Nanobody variants against a YitH acetyltransferase (GNAT) domain-containing protein

The target is a YitH acetyltransferase (GNAT) domain-containing protein from Cyanobacteriota: MLSETHYSLRSRQDGQYLVARLRKGETETPAQYILLFKESYDALSYLNAHARDLANNFAVETLSGTQLKSLMQRWGFQGIGLVTEPLEPRVQFLVYERGFNL

The starting nanobody, numbered sequentially along its chain: AVQLQASGGGFVQPGGSLRLSCAASGFTFSDSNTGWFRQAPGKEREFVSAIHADDGRTYYADSVKGRFTISRDNSKNTVYLQMNSLRAEDTATYYCAAMRFDHEVKSVEYYWGQGTQVTVSS

All structures and binding outcomes here are predicted rather than measured.

The first candidate makes the edit H52N in the nanobody's CDR2, where the histidine rests against P89 in a target loop. This is predicted to strengthen binding, and it becomes the baseline. The smaller asparagine only grazes P89, so the contacts do not explain the gain.

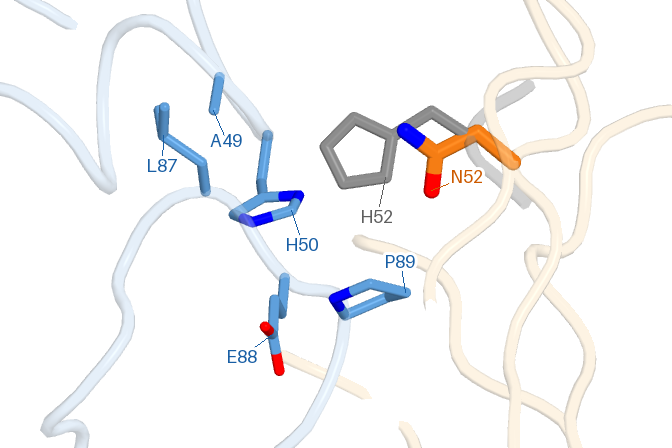
H52N, with the old side chain in gray, the new one in orange, and target residues including H50 and P89 in blue. Each close-up shows one of several predicted models, with close polar atoms joined by dashes; the text counts only contacts that most of the models share.

In CDR1, N33L replaces an asparagine that also lies against the target's P89. Predicted binding weakens, and N33 stays. The complex cannot be modelled reliably, so leucine's contacts are unknown, but the site may prefer a compact polar group.

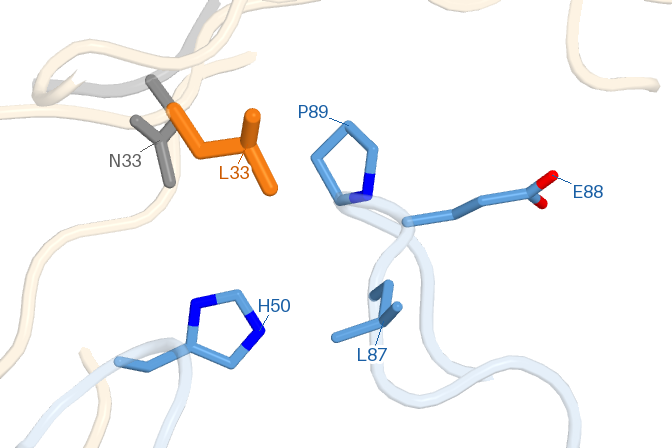
N33L beside target residues H50, L87, E88 and P89.

S107Q lengthens a CDR3 serine that touches R21 on a target strand. Binding is predicted to stay about the same, and the baseline keeps serine. Glutamine hydrogen-bonds to the target backbone at Y17 and V19 and lies along L18, V19 and R21. The cost of ordering a flexible side chain and stripping away its water may cancel those additions.

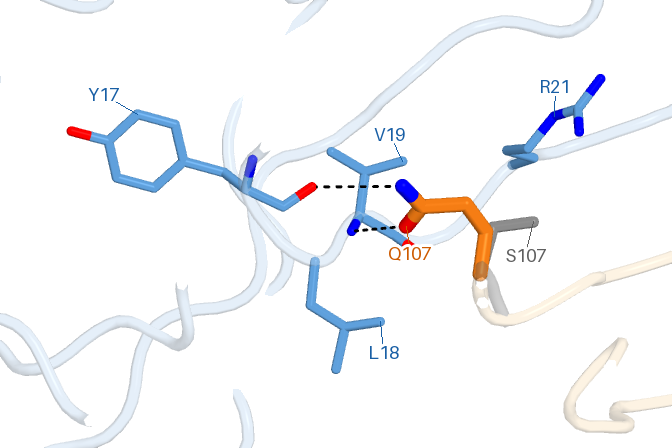
S107Q with target residues Y17, L18, V19 and R21.

N33Q keeps the amide that meets the target's P89 but extends its reach by a carbon. The edit is predicted to weaken binding and is dropped. No dependable placement emerges. Since both leucine and glutamine fall short, asparagine's particular size and shape may matter more than polarity alone.

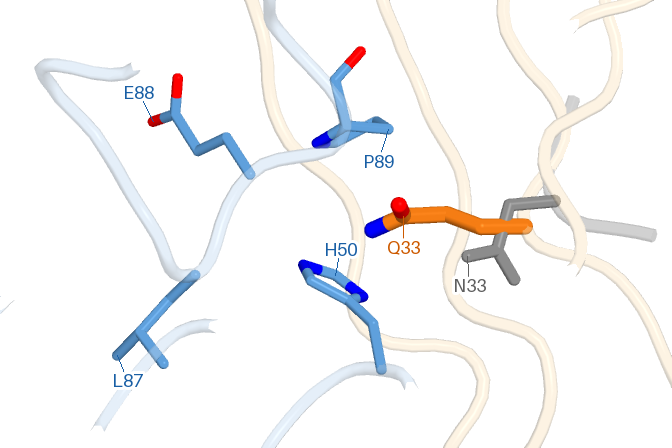
N33Q near target residues H50, L87, E88 and P89.

The next candidate pairs E109Y with Y111D in CDR3. In the baseline, E109 lies against the target's R21 and forms salt bridges with R21 and R23, while Y111 leans on that same R23. Together the edits are predicted to weaken binding, and neither is kept. The binding geometry is uncertain. Losing the salt bridges or the ring against arginine could be responsible, but the effects cannot be separated.

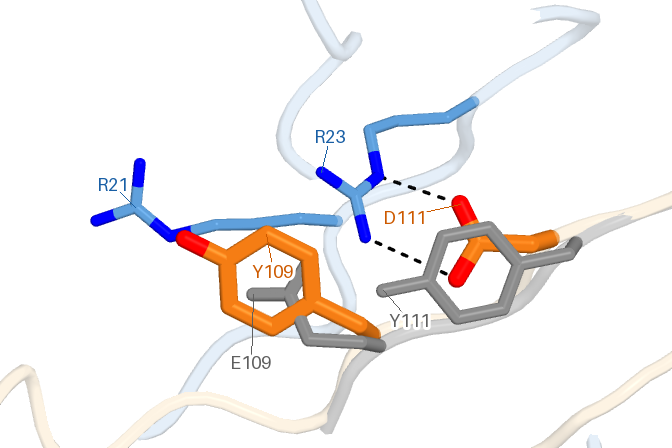
E109Y and Y111D with target residues R21 and R23.

F101W enlarges the CDR3 ring that sits among the target's L18, A51 and L54. Modelled binding is weaker, so phenylalanine remains. There is no trustworthy structure to interpret, though this hydrophobic patch may be too tight for an indole.

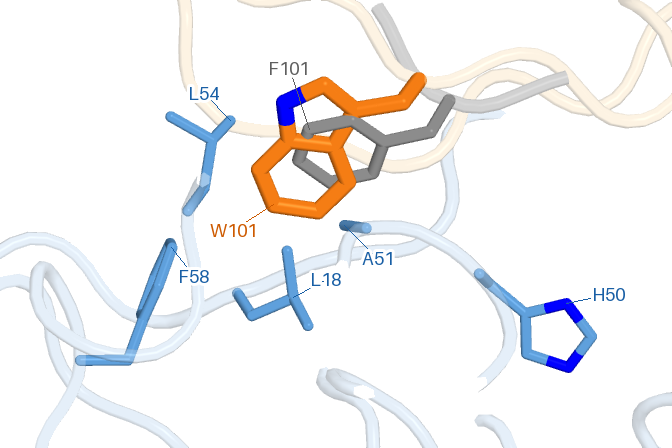
F101W among target residues including L18, A51 and L54.

K106L removes the charge from a CDR3 position that contacts L54 on a target helix. Predicted binding is essentially unchanged, and lysine is retained. Leucine meets the target's F58 instead, apparently trading one nonpolar contact for another of similar value.

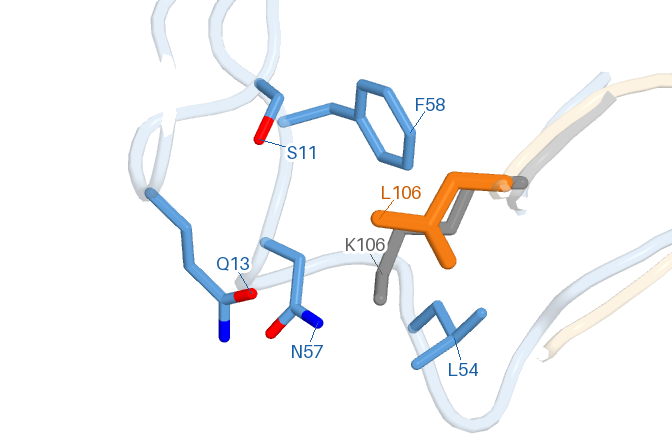
K106L with target residues including Q13, L54 and F58.

With M99F, an aromatic ring replaces the CDR3 methionine that touches the target's H50 and P89. This candidate is predicted to strengthen binding, and F99 joins N52 in the baseline. The ring keeps only the P89 contact, while the nanobody's framework W112 gains one with the target's F93. The nanobody's N33 and A50 leave P89, and its Y59 loses a hydrogen bond to the backbone of target L87. The stiffer side chain may help by seating the whole nanobody a little differently.

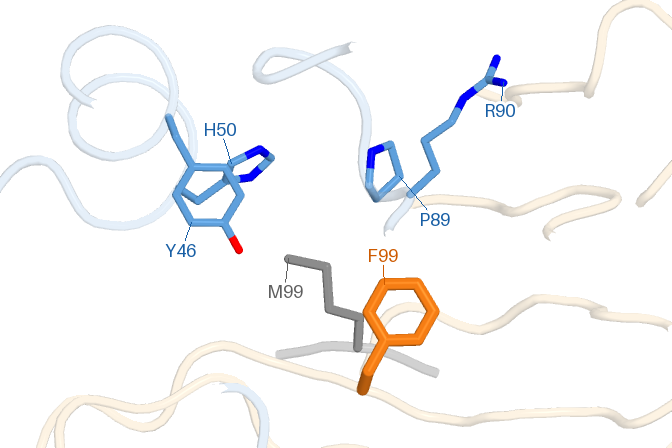
M99F with target residues Y46, H50, P89 and R90.

F101Y and V105W come together in CDR3, where F101 occupies the target's L18, A51 and L54 patch and V105 only brushes the target's R21. The pair is predicted to weaken binding sharply and is set aside. Tyrosine holds the same patch and tryptophan settles against R21, but the nanobody's K106 loses touch with target L54. A hydroxyl in nonpolar surroundings or the bulk at 105 could be costly, and neither can be singled out.

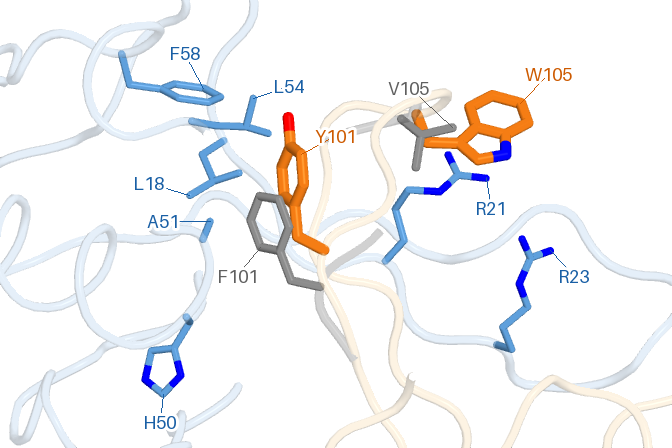
F101Y and V105W with target residues including L18, R21, A51 and L54.

K106R preserves the charge of a lysine that, in the current baseline, hydrogen-bonds to the target's Q13 and touches L54. It makes little difference to predicted binding and is not adopted. Arginine keeps the Q13 bond without the L54 contact. Taken with the leucine result, this suggests a tolerant position.

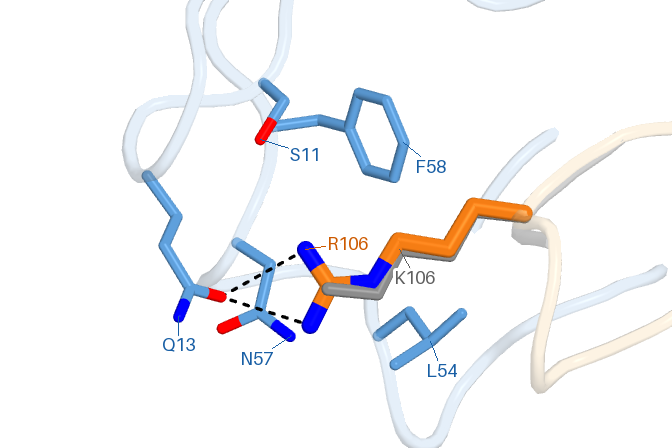
K106R near target residues including Q13, L54 and F58.

S107A takes the hydroxyl off the serine, which now lies against the target's V19 and R21. Computed binding holds level, leaving the baseline as it is. Alanine makes the same contacts, so the hydroxyl seems to contribute little.

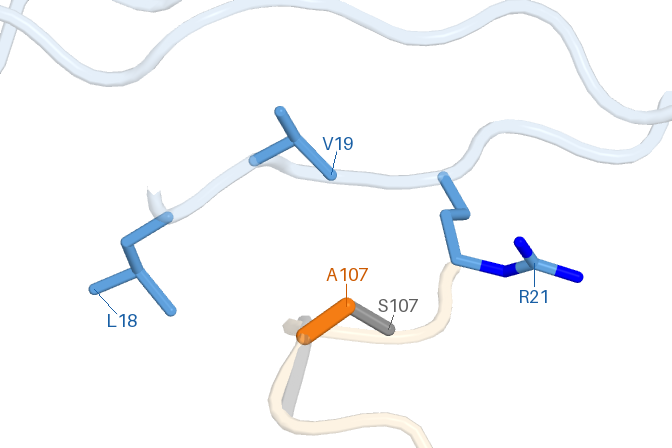
S107A beside target residues L18, V19 and R21.

Y110N puts a small amide in place of a CDR3 tyrosine. The ring rests on the target's A20, L22 and F93, and the backbone hydrogen-bonds to the target backbone at R21 and R23. A large loss of binding is predicted, and tyrosine stays. The nanobody can no longer be placed with confidence, plausibly because asparagine cannot cover that hydrophobic surface.

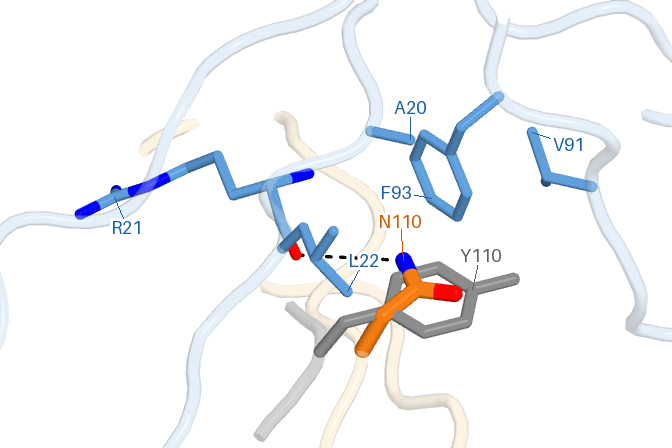
Y110N with target residues including A20, L22 and F93.

S107Y introduces a ring where serine meets the target's V19 and R21. It is predicted to weaken binding greatly and is discarded. The model gives no reliable contacts. Because alanine and the flexible glutamine are both tolerated, rigid bulk beside the target strand is the likely problem.

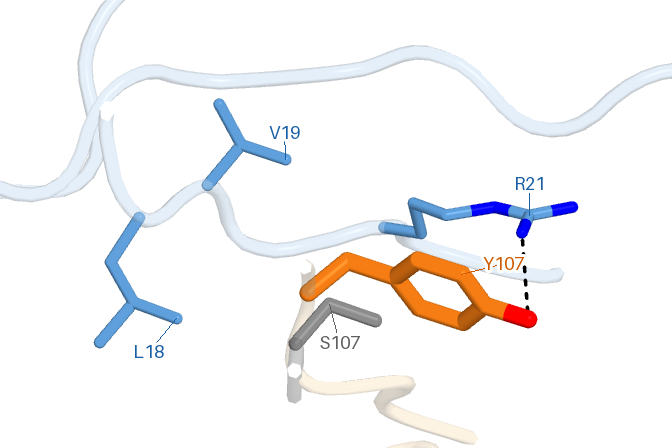
S107Y alongside target residues L18, V19 and R21.

Another candidate combines N52K in CDR2 with V105L in CDR3. Both old residues make only glancing contact, the asparagine with the target's P89 and the valine with its R21. The combination is predicted to strengthen binding, and both edits enter the baseline. Lysine lies properly against P89, while leucine still just skims R21. That hints at a benefit from lysine's long aliphatic stem, but neither edit is tested alone.

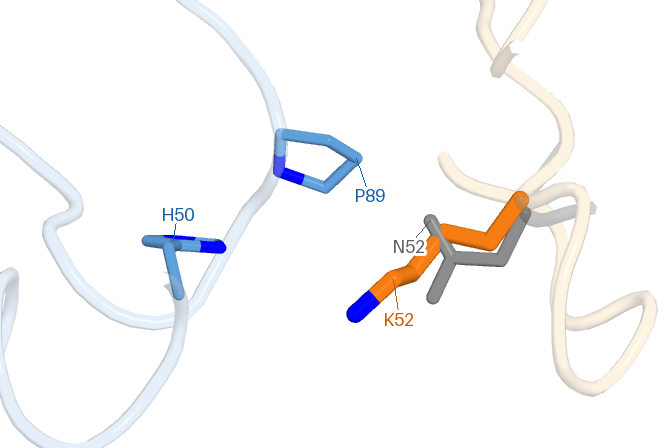
N52K with target residues H50 and P89.

Y110F removes only the hydroxyl from the ring that covers the target's A20, L22 and F93. The prediction is weaker binding, so the edit is not carried forward. Phenylalanine preserves those contacts and the backbone bonds and also reaches target V91, while the nanobody's V108 picks up target Y46. The hydroxyl seems to matter in a way these contacts do not reveal.

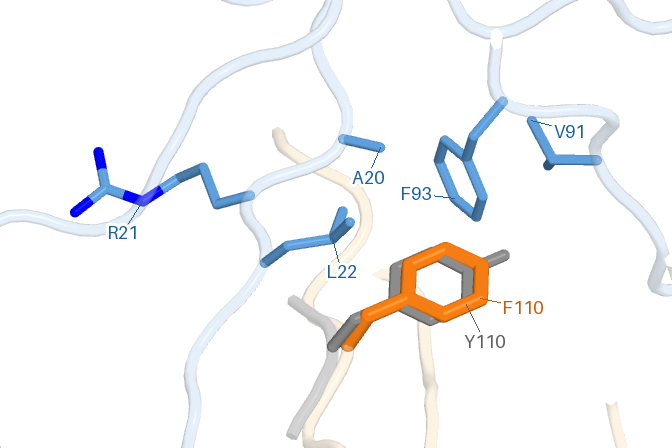
Y110F among target residues A20, R21, L22, V91 and F93.

Y110S keeps a hydroxyl but takes the ring away from the same target surface of A20, L22 and F93. Predicted binding falls steeply, and the baseline stands. Serine retains the backbone pairing with target R21 and R23 and adds a hydrogen bond to the R21 backbone, but the hydrophobic contacts vanish. In the framework, F37 parts from target F93, E44 from target L94, and W112 from its backbone bond to target R23. The nanobody's N33, A50 and Y59 regain their earlier contacts with the P89 loop. The ring probably anchors CDR3 and helps hold the framework against the target.

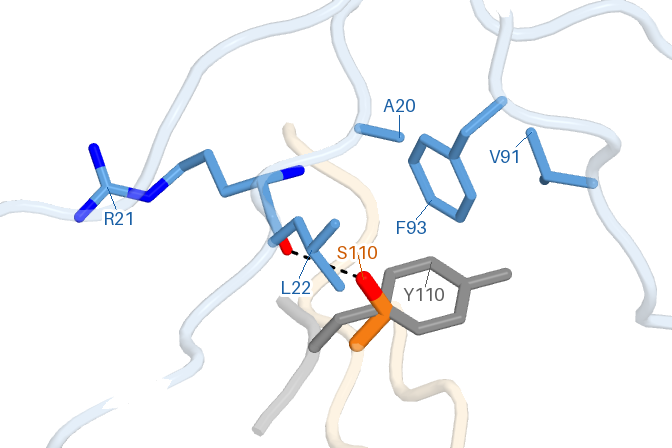
Y110S with target residues including A20, R21, L22 and F93.

Y59I puts a branched aliphatic side chain in place of the CDR2 tyrosine that lies on the target's E88 and P89. This is predicted to weaken binding, and Y59 is kept. Isoleucine touches the same residues and the nanobody's N33 returns to P89, so no lost contact accounts for the result. A flat ring may simply fit against proline better.

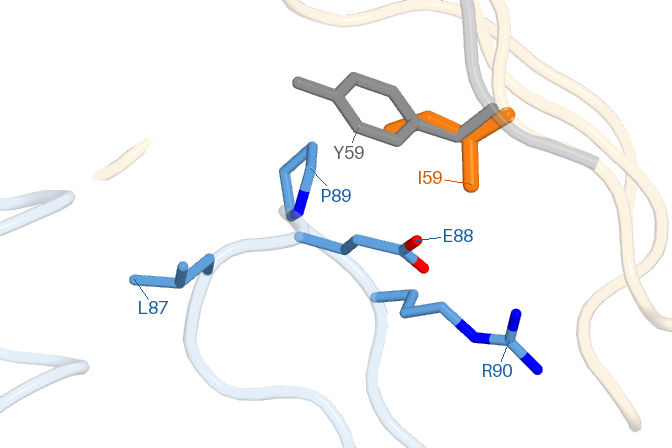
Y59I beside target residues L87, E88, P89 and R90.

The best design overall carries H52K, M99F and V105L relative to the start. It is predicted to bind far more strongly than the starting nanobody, and its interface is modelled with confidence.

Its sequence is: AVQLQASGGGFVQPGGSLRLSCAASGFTFSDSNTGWFRQAPGKEREFVSAIKADDGRTYYADSVKGRFTISRDNSKNTVYLQMNSLRAEDTATYYCAAFRFDHELKSVEYYWGQGTQVTVSS

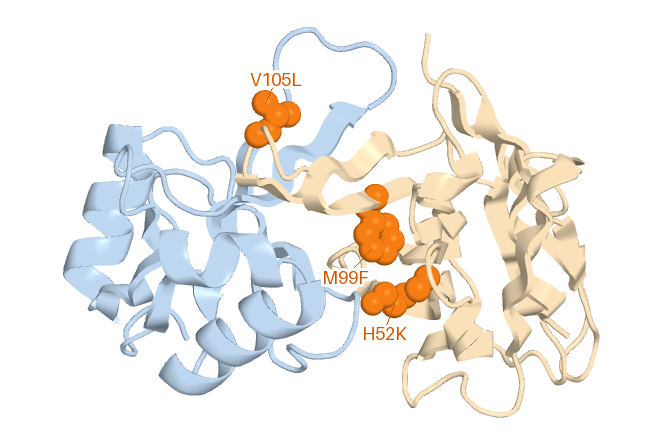
The final complex, with the target in pale blue, the nanobody in pale orange, and side chains that differ from the start as orange spheres.

For this target, the predictions favor a CDR3 that runs along the target strand from V19 to R23, paired through the backbones of the nanobody's V108, Y110 and adjoining framework W112. Position 110 does best as tyrosine over the target's A20, L22 and F93: phenylalanine weakens predicted binding, and small polar residues weaken it far more. The nanobody's E109 and Y111 suit the target's R21 and R23, although they are tested only as a pair.

Around that strand, the predictions favor phenylalanine at binder position 101 against the target's L18, A51 and L54. Near the target's P89 loop, they favor phenylalanine at 99, tyrosine at 59, asparagine at 33 and lysine at 52, the last supported only in combination with leucine at 105. Binder position 106 accepts lysine, arginine or leucine, and 107 accepts serine, alanine or glutamine. The choices to avoid are losing the tyrosine at 110, placing tyrosine at 107, tryptophan at 101, isoleucine at 59, or leucine or glutamine at 33, and combining F101Y with V105W or E109Y with Y111D.